Scientist: A lone tryptophan sits among several arginines at the site on our target, an alpha/beta hydrolase family protein from Rhodobacterales.

The target sequence is MRADVVFDGTQLRADLFNARATSLFVTFRQRLATPGAFDTPRPVRSFVDRGYAHLHLQARHNDWYINDETVALADTLRTVCQSYARVVGMGFSMGGYAALRFSSALGLRHLIAVSPQFSLSPKVVPQDRRYRDCAGGFDDALGDLAVHGRAALAGVVLFDPFKPLDRLNANLIAATFPRVQLCRLAGSGHPASRILREGGRFGALQALLLRGQVIPADVTALHRQSRRDSPLYWDQMAGIARRRGRPALAATAAARSKALGEASQTGQTPYSGRAPLDAKW

The starting minibinder is MKIDFSPFDFDDPKERKKIAKFVDKLLENGISADEINASIAKAFRKKMILAGYSDDEASEKLDELDDEILF

This is the structural model for those sequences.
Amino acid sequence: MRADVVFDGTQLRADLFNARATSLFVTFRQRLATPGAFDTPRPVRSFVDRGYAHLHLQARHNDWYINDETVALADTLRTVCQSYARVVGMGFSMGGYAALRFSSALGLRHLIAVSPQFSLSPKVVPQDRRYRDCAGGFDDALGDLAVHGRAALAGVVLFDPFKPLDRLNANLIAATFPRVQLCRLAGSGHPASRILREGGRFGALQALLLRGQVIPADVTALHRQSRRDSPLYWDQMAGIARRRGRPALAATAAARSKALGEASQTGQTPYSGRAPLDAKW
Amino acid sequence: MKIDFSPFDFDDPKERKKIAKFVDKLLENGISADEINASIAKAFRKKMILAGYSDDEASEKLDELDDEILF
Repeated sequence: MRADVVFDGTQLRADLFNARATSLFVTFRQRLATPGAFDTPRPVRSFVDRGYAHLHLQARHNDWYINDETVALADTLRTVCQSYARVVGMGFSMGGYAALRFSSALGLRHLIAVSPQFSLSPKVVPQDRRYRDCAGGFDDALGDLAVHGRAALAGVVLFDPFKPLDRLNANLIAATFPRVQLCRLAGSGHPASRILREGGRFGALQALLLRGQVIPADVTALHRQSRRDSPLYWDQMAGIARRRGRPALAATAAARSKALGEASQTGQTPYSGRAPLDAKW
Repeated sequence: MKIDFSPFDFDDPKERKKIAKFVDKLLENGISADEINASIAKAFRKKMILAGYSDDEASEKLDELDDEILF
């Protein structure tokens, strides 16, 4: 399937698959370990095969989509997206921020944002130092979600409440977007969808978005089902328990993680590995 | 060892600390993590239903326990 290039900048890019559809699914390239080039995007089959258009946004660098092309991209998105009856999206970390930042221009109705940031600004979120090396060009006014976000946007922010910085950013987002709900995926790490993906339930998460209304209870049910047999979850729980001075829980969690990891290696489950640092579509 | 979380007030921070200590005792005595979690969730949901909350409201309140007493 061939994409139409709808924005072809030096810093930002947007590609559109199946443009004549009436519903639109929007995805956003997340932070890369080695930025500097645009990828050739692929259509998301679970949406395109159901008659959705698919719009994929990319930032060449890890600048949270805030640069001197941001305004031009937003203007293009308004023109391209106004004809769609229904616009939904999913974004991870930097991509979750981008979904929120462009939500007004996109006419975005429903979003699953996974471990997003509220802002890269040291003035706005002074506690969050994780991405300071990316923040040099971040214009506070251009990146202000309270100004540029769509107040009618509905959806969920997925985060691990044991990750204090992800929790902080999620709370700021929920305070700014009155129809976006907090969705606690305890022990999931960053990104908060890791346990769901390793448990084979990422497709079920996407299917919730197709249904038109995502509520936290549906996602937390998938998370609880996935975490029971996740070596990754129990390893993270062991670390959490140690930091909280709970040695019996730490020992139990560590033993369970080891047992589940050994069962995976013998081929008794499909789970065998580590989640990626950032989820990729 | 008996697994009974019905005496605890889940809304009281001091009681949540007592729950955590009781959980640690159960784990030290070989009670499974799955059984402990199921017993906490059952007791909590029962209290929420008796207080007039819906199933969805009870689930949301239970999710808040995930970063304190559930595992």

What holds them together?

Colleague: Every structure and binding effect here is a computed estimate, with nothing measured. On helix 1, the binder's D24 forms a salt bridge with the target's R246, while L27 rests against A248, L249 and T252. D34 on helix 2 and D63 and D66 on helix 3 pair with other target arginines. The terminal F71 lies against that tryptophan, W234, and against M237 and L249. Positions above 71 always belong to the target, and the rest to the binder unless I say otherwise.

Scientist: How does the D24W variant fare against the starting design?

Colleague: It is predicted to fare far worse, so we keep the start. Tryptophan cannot replace the aspartate's salt bridge to R246, and no reliable binding arrangement emerges. Lost charge, added bulk or both could be responsible.

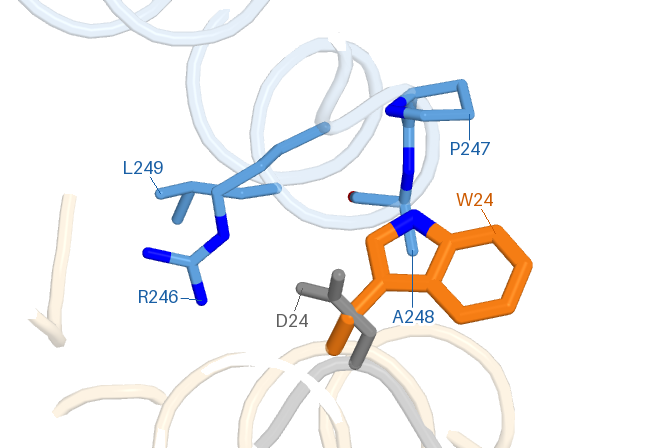
D24W is laid onto the earlier pose near the target's R246, A248 and L249, with the old side chain gray, the new one orange and target residues blue. Each close-up shows one of several predicted models, with close polar atoms joined by dashes; some don't hold up in repeat predictions, and the text doesn't count them.

Scientist: Is F44L, in helix 2, worth pursuing for binding?

Colleague: Yes, it is predicted to bind better, and it becomes the best design so far. Neither side chain keeps a steady hold on the target, so contacts don't explain this. Leucine may suit the binder's own packing.

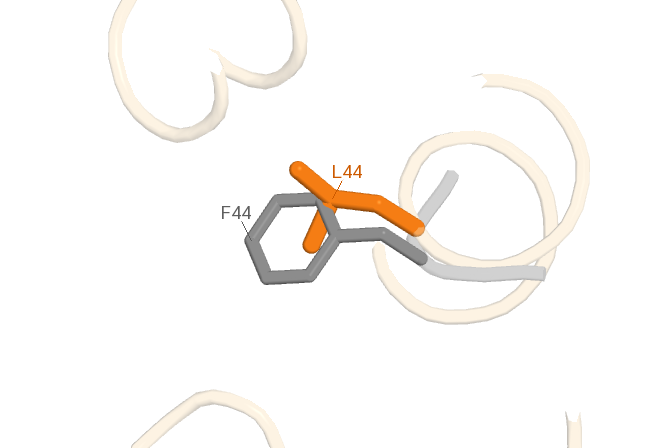
F44L is shown with no target residue close enough to draw.

Scientist: What impact does L27R have on binding strength?

Colleague: Predicted strength decreases, so L27 stays. The leucine covers A248, L249 and T252, a largely nonpolar patch that probably suits a charge poorly. The binder adopts a different pose, where R27 makes a backbone hydrogen bond with the target's Q30 and sits near the like-charged R197.

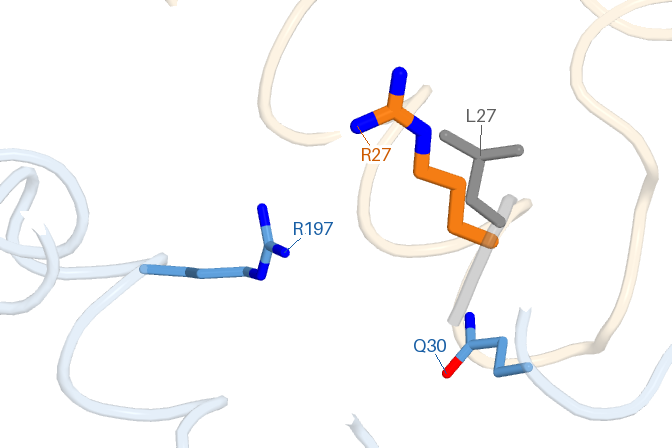
L27R is shown near the target's Q30 and R197, with the old binder laid onto the new pose.

Scientist: Say we engineer in A20S, L27Y, L70Y and F71D. Gain, loss or no real change?

Colleague: A large predicted loss, with no dependable pose, so we drop them. A20 only grazes R246 and L70 has no steady partner, but L27 and F71 both supply nonpolar packing. Putting a charge where F71 meets W234 and M237 looks costly, though no mutation is isolated.

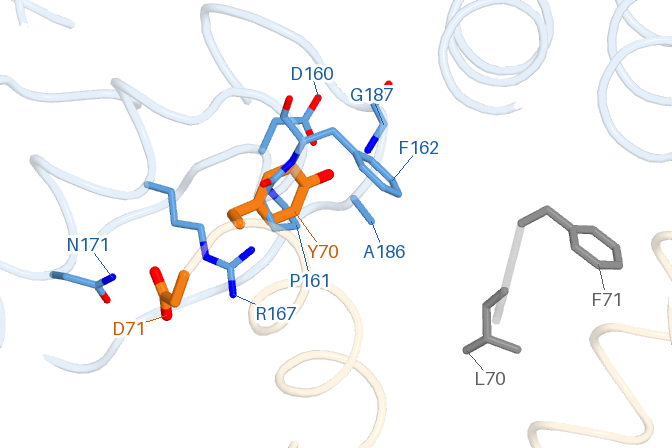
F71D and L70Y are laid onto the earlier pose near target residues including P161, F162, A186 and G187.

Scientist: How does a variant with V23L, D24E, A43S and D66F compare?

Colleague: It fares far worse in the prediction, which cannot place it with confidence, and we discard it. V23 and A43 offer little contact to lose. D66F, however, removes the charge that pairs with R227, and D24E lengthens the acid facing R246. Either might matter.

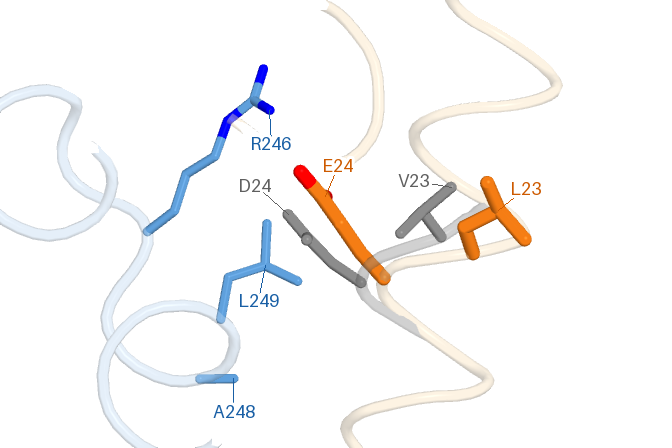
D24E and V23L are shown near the target's R246, A248 and L249.

Scientist: Is the combination of E28V, S59L, E60N and L62M worth pursuing?

Colleague: No, it is expected to bind far worse. Packing thins between position 28 and A248 and between 62 and R224, although D24 now leans on R246. Positions 59 and 60 have no steady contact before or after. Removing acids opposite an arginine-rich surface may hurt, but these small contact changes hardly explain the drop.

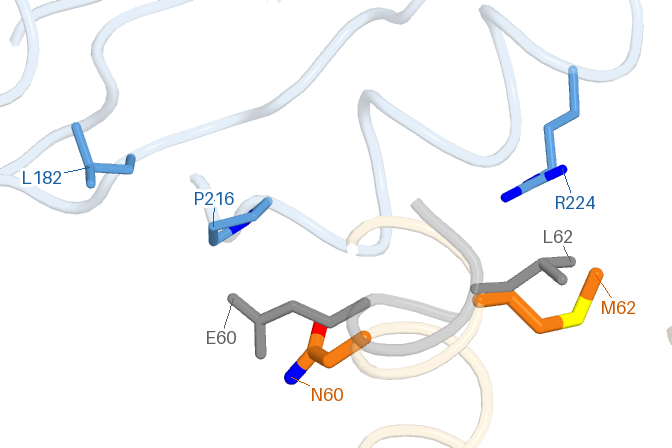
E60N and L62M are shown near the target's L182, P216 and R224.

Scientist: What do D63N and D66N together do to binding strength?

Colleague: Computed strength falls sharply, so both aspartates stay. Asparagine keeps their shape without their charge, and the salt bridges from 63 to R224 and from 66 to R227 vanish. N63 still touches T220 but loses its hydrogen bond. F71 picks up A253, while L27, E28 and D67 lose some packing. I infer that this stretch of helix 3 needs some negative charge.

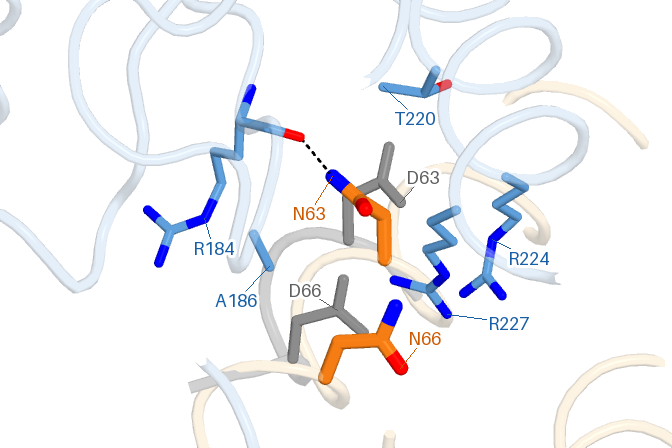
D63N and D66N are shown near target residues including T220, R224 and R227.

Scientist: Suppose we make L27I, D56K, E64D and F71L. Gain or loss?

Colleague: A large modelled loss, without a trustworthy pose, so none is kept. D56 has no steady contact and E64 only brushes R184. Positions 27 and 71 stay hydrophobic, so their shape may matter, but a new lysine on a binder facing arginines could also be at fault.

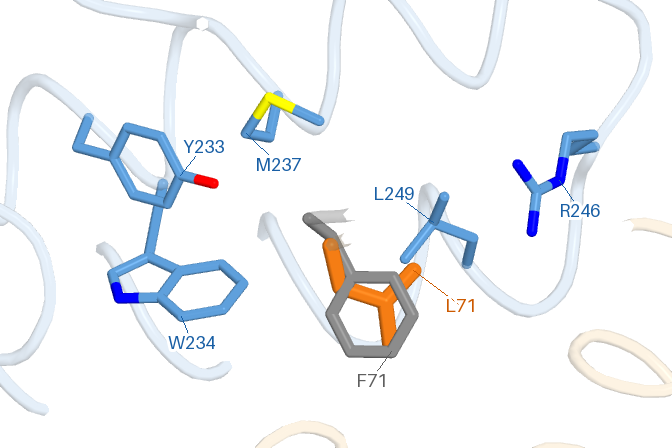
F71L is shown near the target's Y233, W234, M237, R246 and L249.

Scientist: How does V23Y, in helix 1, fare?

Colleague: About equally in the prediction, so the F44L design remains the best so far. Valine just reaches R246, whereas the longer tyrosine settles against L249. Other contacts appear, including L70 with F162, but F71 leaves W234 and M237, and D67 leaves F162. The gains and losses may cancel.

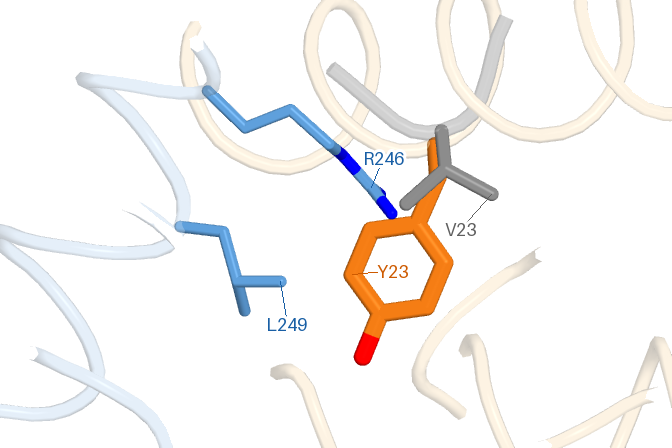
V23Y is shown near the target's R246 and L249.

Scientist: Is F71A worth pursuing?

Colleague: No, predicted binding is far worse, and no convincing complex forms. A methyl group cannot span W234, M237 and L249 as the ring does. This mutation stands alone, so it is good evidence that F71 is an anchor, and we keep the phenylalanine.

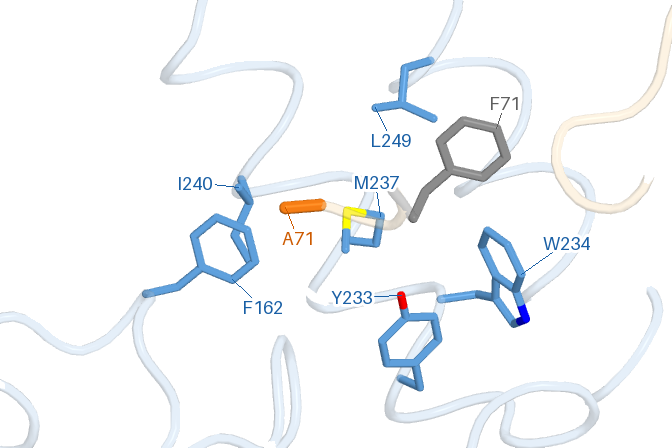
F71A is laid onto the earlier pose near target residues including W234, M237 and L249.

Scientist: What is the impact of S59D with D66Q, both in helix 3?

Colleague: Predicted binding strength increases, making this the best design so far. The pose shifts, and D59 lies against R224, where serine had no steady contact. Q66 trades the aspartate's salt bridge for a hydrogen bond to R227, which now pairs with D63 and D67. I69 gains a backbone hydrogen bond to R246, while D63 leaves T220. Position 66 can apparently be neutral when nearby acids serve the arginines, though neither mutation earns the credit alone.

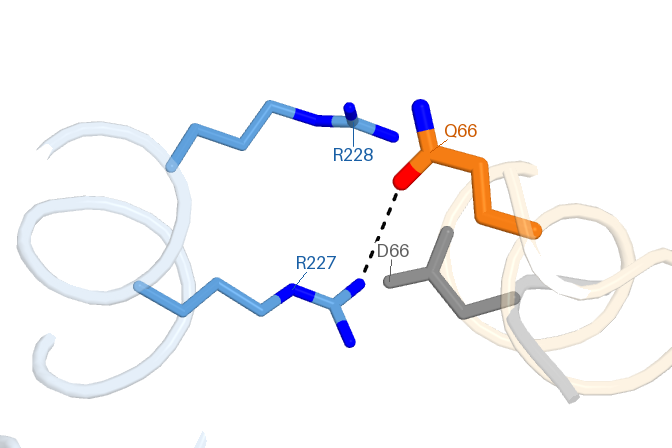
D66Q is shown near the target's R227 and R228, with the old binder laid onto the new pose.

Scientist: Say we add A38D in helix 2. Gain, loss or no real change?

Colleague: A predicted loss, so this variant is set aside. Alanine has no steady contact, and the aspartate skims R228 without forming a salt bridge. Meanwhile F71 loses a backbone hydrogen bond to that arginine, perhaps with nothing to compensate in this design.

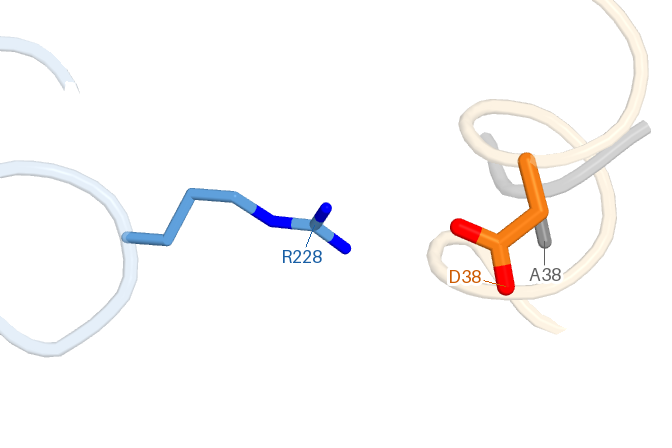
A38D is shown near the target's R228.

Scientist: How does D24E with D63E fare?

Colleague: Far worse, as modelled, so we retain the aspartates. Both longer acids keep their salt bridges. E24 adds hydrogen bonds to the backbone of A248 and L249, and E63 reaches T220. Elsewhere D67 switches from R227 to R184, E28 leaves A248, and F71 loses its bond to R228. The contacts don't clearly account for so large a drop.

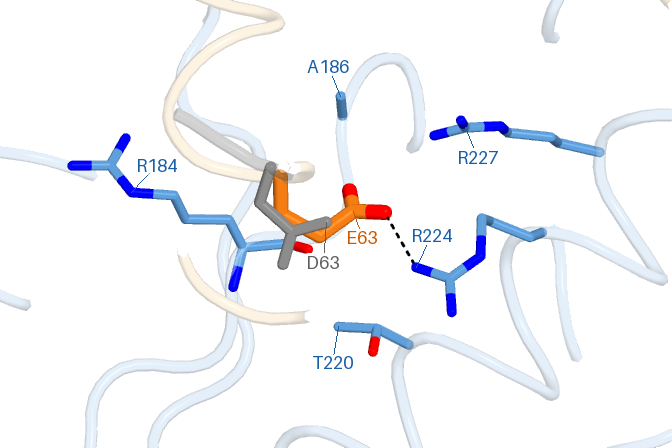
D63E is shown near the target's T220, R224 and R227, with the old binder laid onto the new pose.

Scientist: Is a variant combining D11S, V23Y, A33P and A38D worth pursuing?

Colleague: Yes, it is predicted to bind better and becomes the best design so far. At the start of helix 2, where proline is often tolerated, P33 nestles against W234 and T252, whereas alanine only grazes T252 and R256. D38 and D34 both gain salt bridges to R228. Y23 brushes L249, and loop position 11 still has no steady contact. D67 trades R227 for F162, and L70 leaves F162 and I240. Neither V23Y nor A38D helps alone, so their context may matter, but P33 is not isolated either.

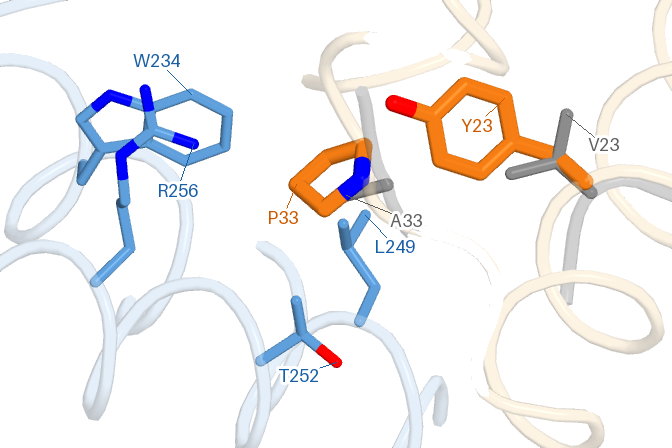
A33P and V23Y are shown near the target's W234, L249, T252 and R256.

Scientist: How do D63E and L70T affect binding strength?

Colleague: It drops steeply in the prediction, so neither is carried forward. E63 keeps R224 and touches T220 but loses R227. At the end of helix 3, the small, polar T70 makes a backbone hydrogen bond with R246 but gives up leucine's packing on M237 and L249. D34 also loses its salt bridge to R228. Both variants containing D63E do badly, hinting that the shorter acid fits better.

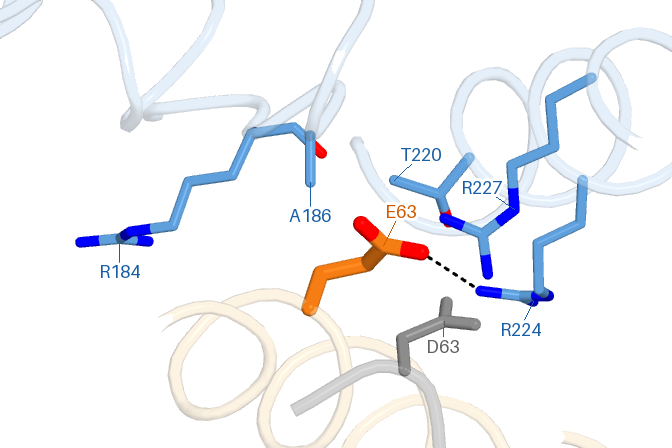
D63E is shown near the target's R184, A186, T220, R224 and R227.

Scientist: Say we introduce Y23F, D38W, I69E and L70M. Gain or loss?

Colleague: A large computed loss, with the binder's placement uncertain, so we leave them out. Tryptophan removes the charge that pairs D38 with R228, and methionine alters the side chain facing M237 and L249. Y23 has only slight contact and I69 bonds through its backbone, but I can't separate the effects.

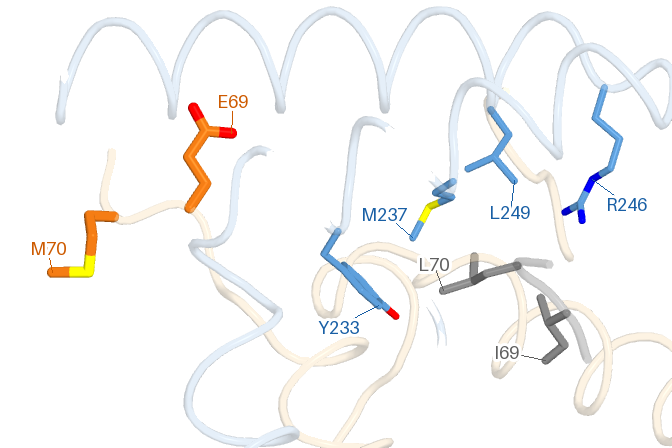
L70M and I69E are laid onto the earlier pose near the target's Y233, M237, R246 and L249.

Scientist: How does the variant with L27D, P33T, Q66A and I69V fare?

Colleague: It is predicted to fare far worse and finds no credible pose. L27D puts a charge on the nonpolar patch around L249, P33T replaces the ring against W234, and alanine cannot make Q66's side-chain hydrogen bond to R227. I69V looks milder, though blame cannot be assigned.

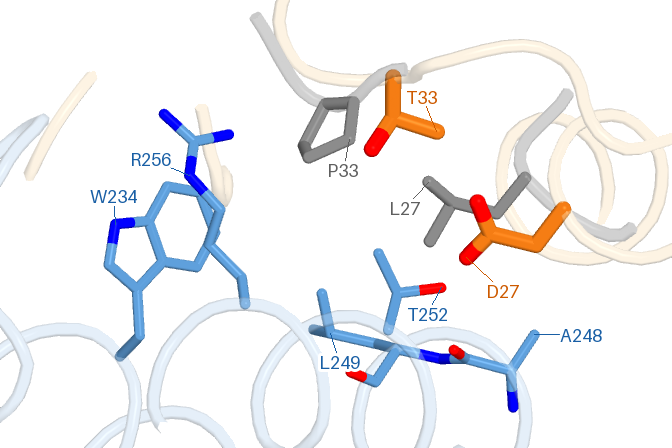
L27D and P33T are laid onto the earlier pose near the target's W234, A248, L249, T252 and R256.

Scientist: Which design is best overall?

Colleague: The one carrying D11S, V23Y, A33P, A38D, F44L, S59D and D66Q. It is predicted to bind far better than the start, with a confidently modelled interface.

Its sequence is MKIDFSPFDFSDPKERKKIAKFYDKLLENGISPDEINDSIAKALRKKMILAGYSDDEADEKLDELQDEILF

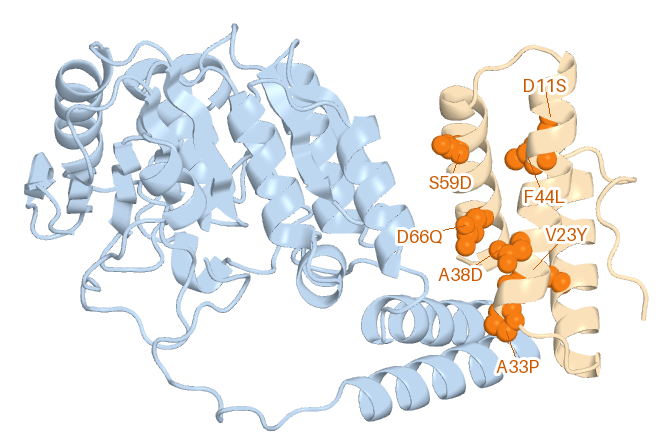
The final complex is shown with the target pale blue, the binder pale orange and side chains that differ from the start as orange spheres.

Scientist: So what does this target want from a binder?

Colleague: The predictions favor nonpolar anchors surrounded by short acids. F71 supplies an aromatic ring, which ends up among F162, Y233, M237 and I240. L27 covers A248, L249 and T252, L70 meets M237 and L249, and P33 lies against W234. Aspartates serve the target's arginines: D24 with R246, D34 with R228 and R256, D38 with R228, D59 with R224, D63 with R224 and R227, and D67 with R184. A neutral glutamine at 66 suits R227 alongside those acids.

The predictions argue against shrinking F71, charging position 27, putting tryptophan at 24, or neutralizing 63 and 66 together. Glutamate at 24 or 63 also looks unfavorable, although it only appears with other mutations.